The target is a glutaredoxin-like domain-containing protein from Corynebacterium.

Target sequence: MGHLVELMVRATCGSCARVGAQIEPIVAASGSRLVRRDVDADPELAAEYGDRVPVVVIDGEEFACWEVDDEDLAAALADD

Starting minibinder sequence: DEGLTEEQREEKEERERRFRERQEIKRRLLETRREIKREAPNISLEGLFEEQIRRLPDIISPEAAARMRALAERKASNLNDVMWVLSKVLAQQ

The two are predicted to dock like this:
């Protein structure tokens, strides 16, 4: 069963783009969905995540911020 | 843990330990950043970056802090990129 992976980003964030490109094939390989959320489009997201983007959220729980290890992410998405 | 060998179990535990250590360091870095902003709400991005670097030896080893300083000076001034670099270097400890 696949997971929902939300990546909290800003449009002008270079590290957000790098992390997005990094995790996209990993999320796809696990059968999970990847959705990008622009924190500046939602005041609640900006308040929660805006000072630490990029943030990877799996099934509504924050998994990692700023960077993520491929192996850690793959393992987390393999667990149900 | 069906099907895991002893070696696979040890690798999983080691990976989980390293993951937790990195999250704890990130938590301390974020707390330090928030503290600096409380002390100086109008601090410039450059000033915030310099103060975060100055406080690194309180969070990580002095050797790792020196490596971070050298990398940050080369990468220049985008704070989110710097935090990404710091997190990557810390993950390699």
């Amino acid at each position: 069963m696949g997971h929902l992976v939300e990546l909290m980003v800003r449009a002008t964030c270079g590290s957000c783009a790098r992390v997005g490109a990094q995790i996209e094939p990993i999320v796809a390989a696990s059968g999970s969905r990847l959705v990008r959320r622009d924190v500046d489009a939602d005041p609640e997201l900006a308040a929660e995540y805006g000072d630490r983007v990029p943030v990877v959220v799996i099934d509504g729980e924050e998994f990692a911020c700023w960077e993520v290890d491929d192996e850690d992410l793959a393992a987390a998405l393999a667990d149900d | 843990d069906e099907g895991l060998t002893e070696e696979q179990r040890e690798e999983k535990e080691e990976r989980e330990r390293r993951f937790r250590e990195r999250q704890e360091i990130k938590r301390r870095l974020l707390e330090t950043r928030r503290e600096i902003k409380r002390e100086a709400p109008n601090i410039s991005l450059e000033g915030l970056f310099e103060e975060q670097i100055r406080r690194l030896p309180d969070i990580i080893s002095p050797e790792a802090a020196a490596r971070m300083r050298a990398l940050a000076e080369r990468k220049a001034s985008n704070l989110n990129d710097v935090m990404w670099v710091l997190s990557k270097v810390l993950a390699q400890q």

All structures and effects on binding are computed from a model's assessment of the interface, and none is measured.

## Round 1: p.Leu29Arg

Binder Leu29, in helix 1, rests against target Trp66. Assuming the binder acquires p.Leu29Arg, the complex is predicted to be far less stable. The variant cannot be placed reliably on the target, possibly because a charged side chain suits this hydrophobic contact poorly. The starting design remains the template, the best design so far and the basis for the next round.

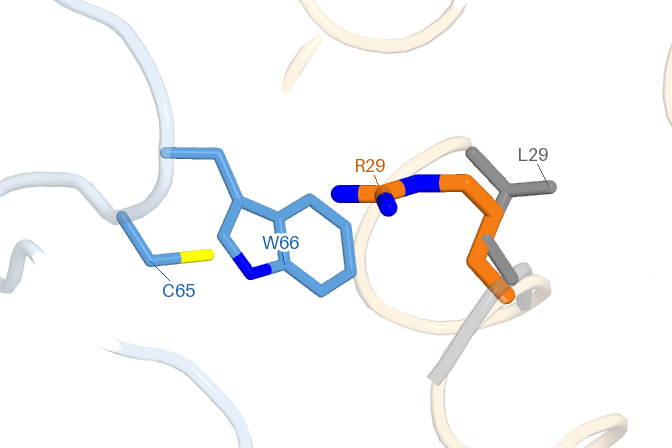
Binder p.Leu29Arg overlaid on the template's pose, with the old side chain in gray, the new one in orange, and target Cys65 and Trp66 in blue. Here and below, any dashes link polar atoms that lie close in one sampled model; the text follows the consensus of the predictions, so the two can differ.

## Round 2: p.Lys26Ala

Binder Lys26, in helix 1, lies along target Cys65, Trp66 and Glu67, hydrogen-bonds to the backbone of Cys65 and Glu67, and forms a salt bridge with Glu67. If p.Lys26Ala were made, predicted binding would be compromised. No dependable pose emerges, plausibly because alanine has neither the reach nor the charge for these interactions. The template is unchanged.

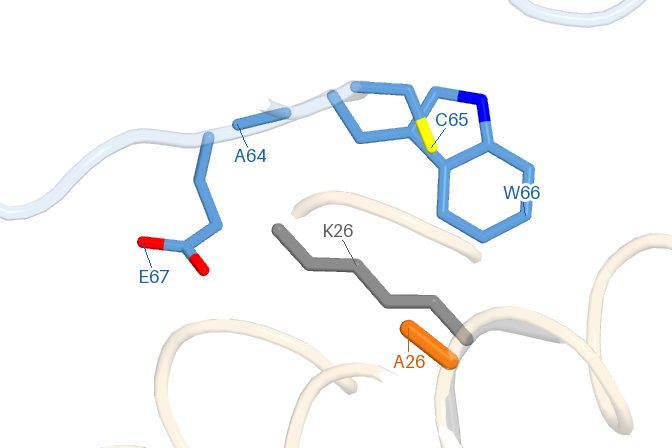
Binder p.Lys26Ala overlaid on the template's pose, beside target Cys65, Trp66 and Glu67.

## Round 3: p.Arg22Tyr + p.Ala91His

Binder Arg22, in helix 1, forms salt bridges with target Glu67 and Asp72, while binder Ala91, in helix 4, has no persistent target contact. Together, p.Arg22Tyr + p.Ala91His are expected to weaken the complex greatly. The binding mode is uncertain. Lost charge pairing is a likely cause, although the histidine may contribute, and neither mutation is kept.

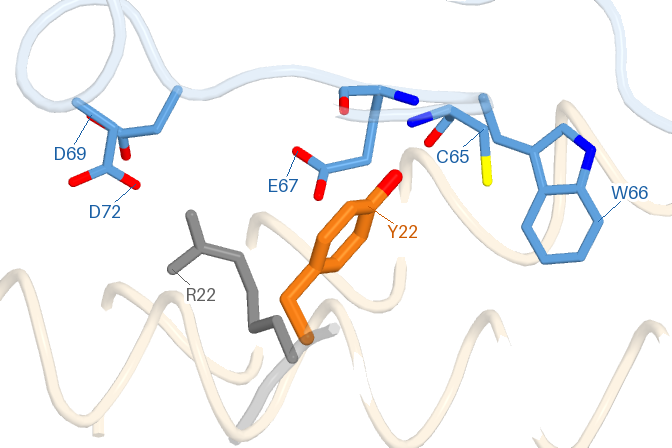
Binder p.Arg22Tyr overlaid on the template's pose, near target Glu67, Asp69 and Asp72.

## Round 4: p.Lys26Phe

An aromatic ring replaces binder Lys26, which grips the target from Cys65 to Glu67. Following p.Lys26Phe, the modelled complex shows severely impaired binding and no reliable arrangement. Taken with the alanine variant, this suggests that bulk cannot substitute for a charged hydrogen-bond donor. The template keeps lysine.

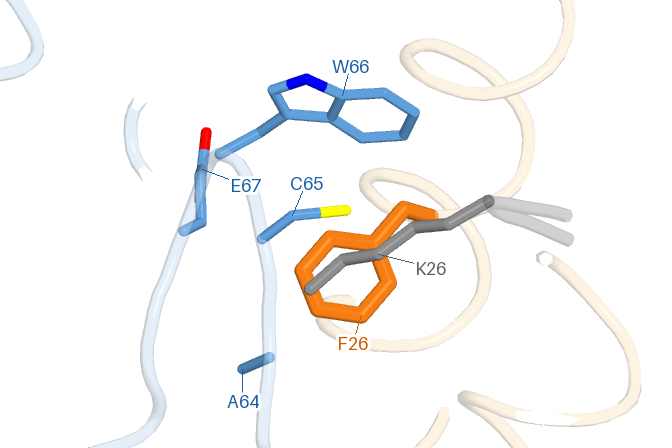
Binder p.Lys26Phe beside target Ala64, Cys65, Trp66 and Glu67.

## Round 5: p.Phe19His + p.Arg22Asn

In helix 1, binder Phe19 packs against target Phe63 and Asp72, and binder Arg22 pairs with target Glu67 and Asp72. Assuming the binder acquires p.Phe19His + p.Arg22Asn, the complex is predicted to be much less stable. New contacts cannot be assigned with confidence. Histidine is more polar than phenylalanine, and asparagine is short and neutral, so either could be responsible. Both are discarded.

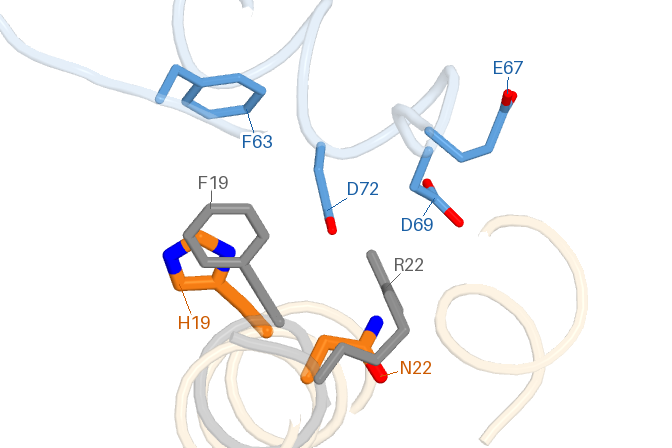
Binder p.Phe19His + p.Arg22Asn near target Phe63, Glu67, Asp69 and Asp72.

## Round 6: p.Leu29Phe + p.Glu31Ala + p.Ser87Ala

In binder helix 1, Leu29 touches target Trp66 and Glu31 has no lasting target contact. Binder Ser87, in helix 4, sits against target Glu67. If p.Leu29Phe + p.Glu31Ala + p.Ser87Ala were made, predicted binding would be greatly improved.

Binder Phe29 stays against target Trp66, and Ala87 now meets that ring as well as target Glu67, while binder Arg22 loses its salt bridge to Glu67. More nonpolar packing around the tryptophan may explain the gain, but no single mutation can be credited. This variant becomes the template.

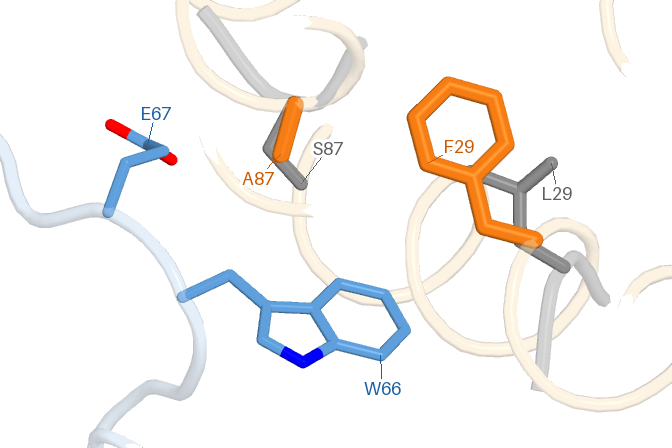
Binder p.Leu29Phe + p.Ser87Ala beside target Trp66 and Glu67.

## Round 7: p.Glu11Asn + p.Trp84Asn

Binder Trp84, in helix 4, covers target Ser15, Arg18 and Glu67, whereas binder Glu11, in helix 1, makes no consistent contact. The pair p.Glu11Asn + p.Trp84Asn is expected to weaken the complex sharply. No trustworthy pose results. Removal of the broad indole surface is the likelier cause, though it is not tested alone, and the template stands.

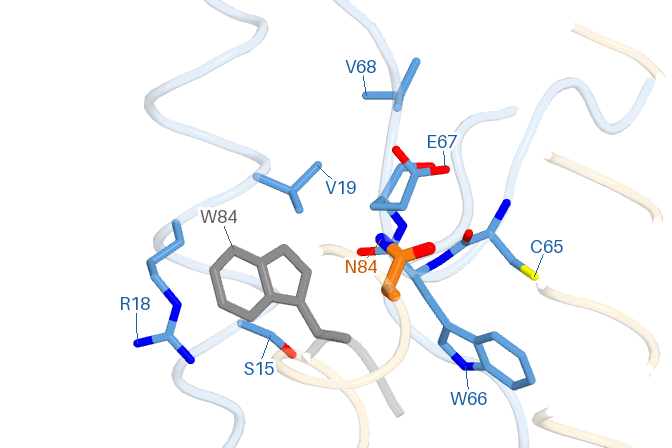
Binder p.Trp84Asn overlaid on the template's pose, near target Ser15, Arg18 and Glu67.

## Round 8: p.Arg33Phe

Binder Arg33, in helix 1, hydrogen-bonds to the backbone of target Asp51. Following p.Arg33Phe, the complex shows strongly impaired binding in the prediction. The ring only grazes Asp51, although binder Asn80 and Trp84 gain hydrogen bonds to the backbone of target Val53 and Trp66, respectively. On this template, phenylalanine apparently gives up a polar contact for little packing in return, and the variant is set aside.

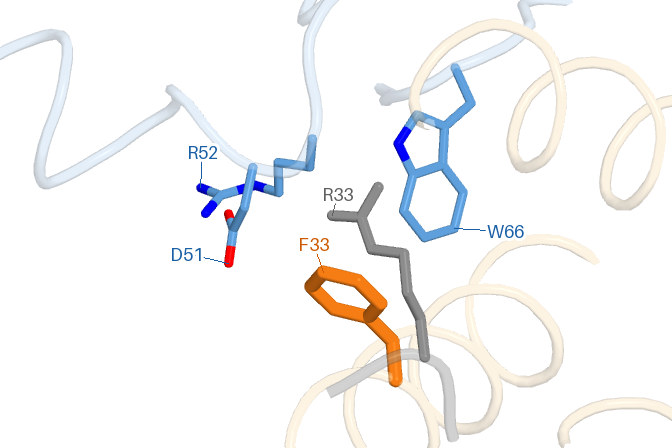
Binder p.Arg33Phe near target Asp51, Arg52 and Trp66.

## Round 9: p.Phe29Leu + p.Arg33Phe

Binder Phe29 lies against target Trp66, and binder Arg33, a helical turn away, bonds to the backbone of target Asp51. Assuming the binder acquires p.Phe29Leu + p.Arg33Phe, the complex is predicted to be more stable.

Binder Leu29 keeps the Trp66 contact, Phe33 now packs against target Asp51, and binder Lys37 gains a salt bridge to that aspartate. Binder Lys75 approaches the like-charged target Arg18, and binder Asp81 stops packing against target Gly14. Only position 29 differs from round 8, so Phe33 fares much better beside leucine, perhaps because neighboring phenyl rings crowd each other. Both mutations enter the template.

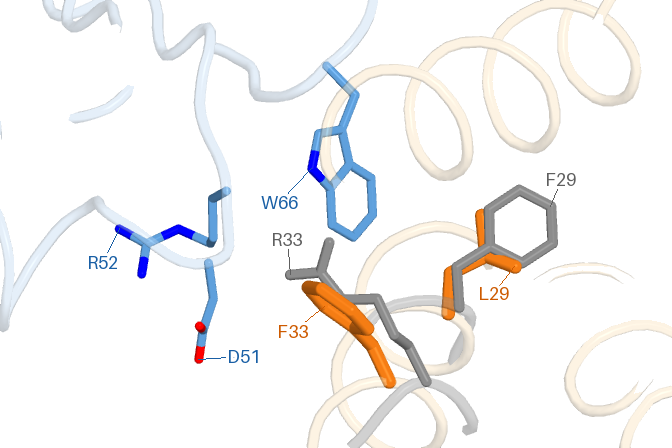
Binder p.Phe29Leu + p.Arg33Phe near target Asp51, Arg52 and Trp66.

## Round 10: p.Lys26Arg + p.Leu30Arg + p.Asp81Glu

In binder helix 1, Lys26 holds target Cys65 to Glu67, and Leu30 touches target Arg52 and Trp66. Binder Asp81, in helix 4, hydrogen-bonds to target Ser15 and pairs with target Arg18. If p.Lys26Arg + p.Leu30Arg + p.Asp81Glu were made, predicted binding would be severely compromised.

The pose is unresolved. Binder Arg30 could repel target Arg52, and the longer side chains at 26 and 81 could misalign hydrogen bonds despite conserving charge. None is carried forward.

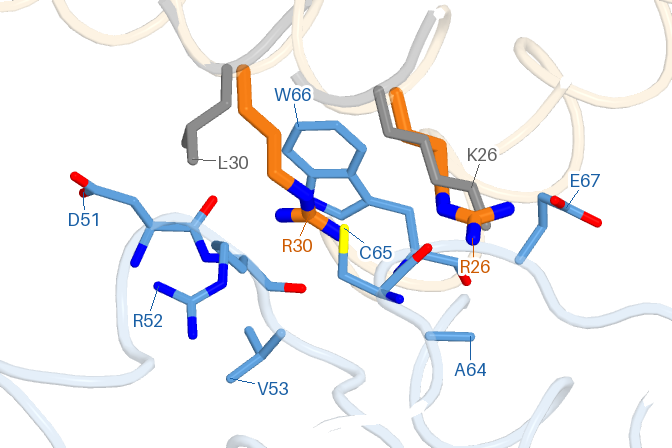
Binder p.Lys26Arg + p.Leu30Arg overlaid on the template's pose, near target Arg52, Cys65, Trp66 and Glu67.

## Round 11: p.Lys26Ile + p.Asn80Gln + p.Met83Ile

Binder Lys26 engages target Cys65 to Glu67. In binder helix 4, Asn80 hydrogen-bonds to target Arg10 and the Gly50 backbone and touches target Val53, while Met83 contacts target Trp66. The combination p.Lys26Ile + p.Asn80Gln + p.Met83Ile is expected to weaken the complex greatly.

The model finds no convincing placement. Losing the lysine may suffice, as earlier rounds suggest, though a longer amide or a branched side chain could also fit poorly. The template is retained.

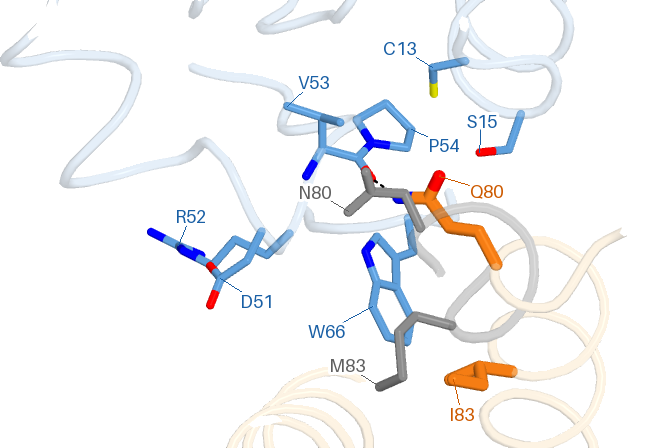
Binder p.Asn80Gln + p.Met83Ile near target Asp51, Val53 and Trp66.

## Round 12: p.Glu6Gly

Binder Glu6, early in helix 1, has no stable contact with the target. Following p.Glu6Gly, the modelled complex shows impaired binding. Glycine makes no contact either. Binder Lys37 loses its salt bridge to target Asp51, and binder Asn80 gains a hydrogen bond to the backbone of target Val53. Local contacts do not explain the result, although glycine may loosen the helix. The template keeps Glu6.

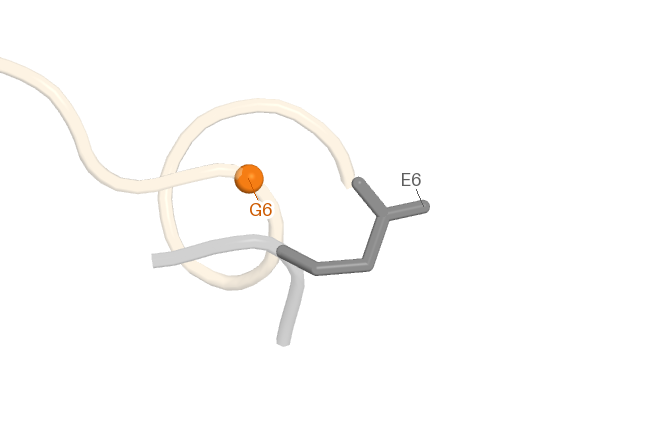
Binder p.Glu6Gly, with no target residue close enough to be drawn.

## Round 13: p.Phe49Leu

Binder Phe49, in helix 2, also lacks a persistent target contact. Assuming the binder acquires p.Phe49Leu, the complex is predicted to be more stable. Leucine likewise stays off the target, but binder Lys75 no longer holds its charge close to target Arg18. An indirect adjustment may ease that repulsion, though no direct contact accounts for the gain. The mutation joins the template.

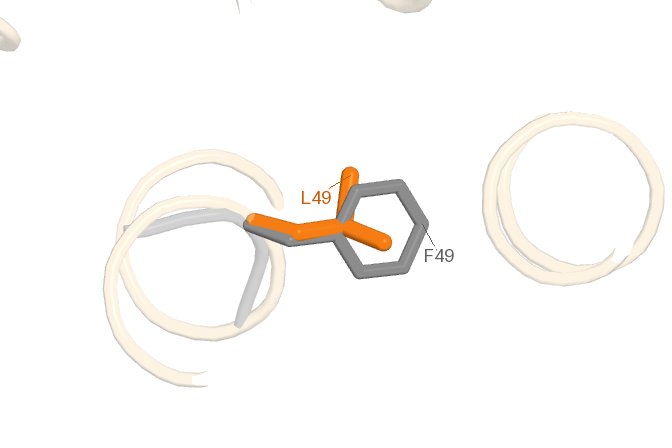
Binder p.Phe49Leu, with no target residue near enough to appear.

## Round 14: p.Arg15Met + p.Arg34Tyr

In helix 1, binder Arg15 lies against target Glu71 and Asp72, and binder Arg34 forms a salt bridge with target Asp51 near the like-charged target Arg52. If p.Arg15Met + p.Arg34Tyr were made, predicted binding would be heavily compromised.

Met15 touches only Glu71, and Tyr34 packs against and hydrogen-bonds to Asp51. Binder Lys37 loses its salt bridge, and binder Asn80 shifts its hydrogen bonding from target Arg10 and Gly50 to the Asp51 backbone. Neutral side chains probably complement these acidic patches less well. Neither is adopted.

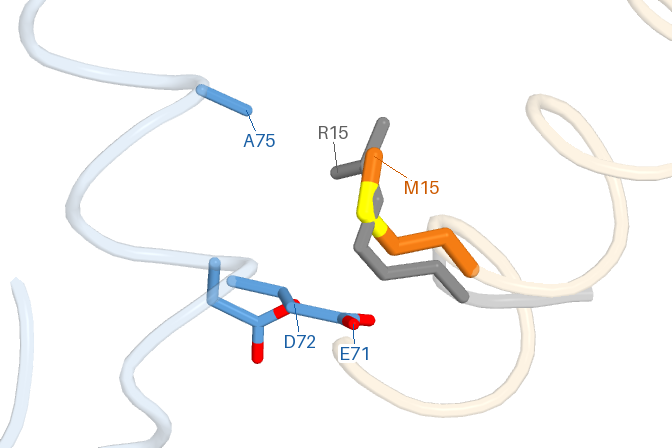
Binder p.Arg15Met beside target Glu71, Asp72 and Ala75.

## Round 15: p.Arg22Tyr + p.Arg34Phe

In the current template, binder Arg22 pairs with target Asp69 and Asp72, and binder Arg34 with target Asp51. Jointly, p.Arg22Tyr + p.Arg34Phe are expected to weaken the complex severely.

Tyr22 hydrogen-bonds to target Glu67 and Phe34 rests on Asp51, but binder Lys26 loses its packing along target Cys65 to Glu67. New contacts from binder Asn80 and Lys88 apparently cannot offset this and the missing salt bridges. The template is unchanged.

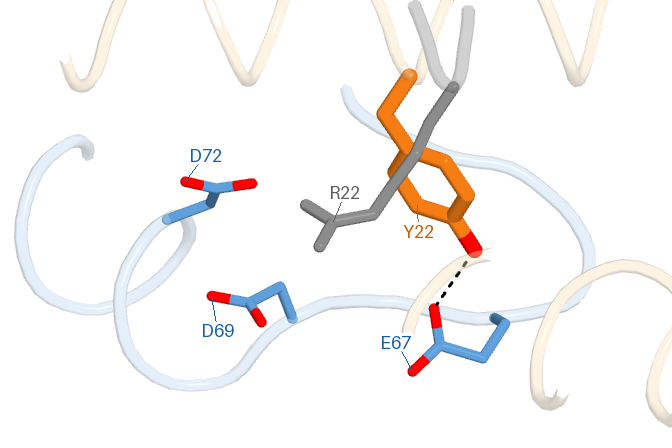
Binder p.Arg22Tyr beside target Glu67, Asp69 and Asp72.

## Round 16: p.Lys26Gln + p.Arg34Glu

Binder Lys26 and Arg34 form salt bridges with target Glu67 and Asp51, respectively. Following p.Lys26Gln + p.Arg34Glu, the computed complex shows greatly impaired binding.

Gln26 preserves the hydrogen bonds to the backbone of target Cys65 and Glu67, but lacks the salt bridge and packs only against Cys65. Glu34 makes no lasting contact, possibly repelled by Asp51. Binder Asn80 changes partners, and target Trp66 trades binder Ala87 for Phe33. Backbone bonds seem insufficient without the positive charges, though the mutations are not separated. Both are dropped.

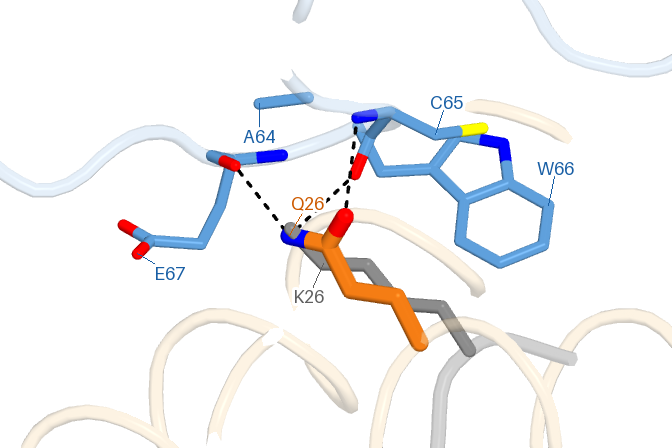
Binder p.Lys26Gln beside target Cys65, Trp66 and Glu67.

## Round 17: p.Arg34Met + p.Lys37Gln + p.Ala87Gly

Binder Arg34 and Lys37, in helix 1, both pair with target Asp51, and binder Ala87 touches target Trp66. Assuming the binder acquires p.Arg34Met + p.Lys37Gln + p.Ala87Gly, the complex is predicted to be far less stable.

Met34 and Gln37 disengage, and Gly87 only brushes target Glu67. Binder Lys26 loses packing against target Cys65 and Trp66, and binder Asn80 loses its bond to target Arg10. Lost charge pairing and reduced packing may both contribute. The template stands.

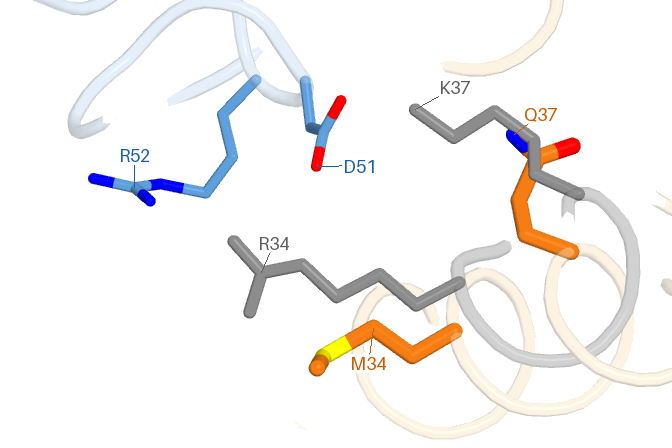
Binder p.Arg34Met + p.Lys37Gln near target Asp51 and Arg52.

## Final design and target preferences

The round 13 variant ranks highest, with predicted binding far better than that of the starting design. It carries p.Glu31Ala + p.Arg33Phe + p.Phe49Leu + p.Ser87Ala, and its interface is modelled with confidence.

Final sequence: DEGLTEEQREEKEERERRFRERQEIKRRLLATFREIKREAPNISLEGLLEEQIRRLPDIISPEAAARMRALAERKASNLNDVMWVLAKVLAQQ

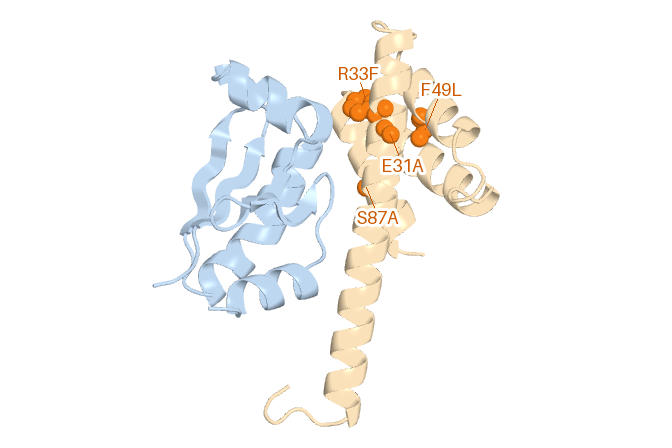
The whole final complex, with the target in pale blue, the binder in pale orange and side chains that differ from the start as orange spheres.

The predictions favor a binder whose helices 1 and 4 surround target Trp66 with nonpolar side chains, here Leu29, Leu30, Met83 and Ala87. Aromatic binder residues extend this surface, with Phe19 against target Phe63 and Trp84 across target Ser15, Arg18 and Glu67. Binder Phe33 is favored with leucine at position 29 and disfavored with phenylalanine there.

Around this core, the predictions favor positive side chains facing the target's acidic residues. Binder Lys26 has the clearest support, since both single replacements lower predicted binding. On the evidence of combined mutations, the binder also benefits from Arg15 and Arg22 facing target Asp69, Glu71 and Asp72, and from Arg34 and Lys37 facing target Asp51. The short polar binder residues Asn78, Asn80 and Asp81 supply hydrogen bonds around target Arg10 to Ser15 and Gly50. Away from the interface, leucine is preferred to phenylalanine at binder position 49, and glutamate to glycine at position 6.

The predictions argue against placing arginine in the nonpolar patch around target Trp66, replacing binder Lys26, shrinking binder Trp84, and neutralizing or reversing the positive charges that meet the target's acidic patches.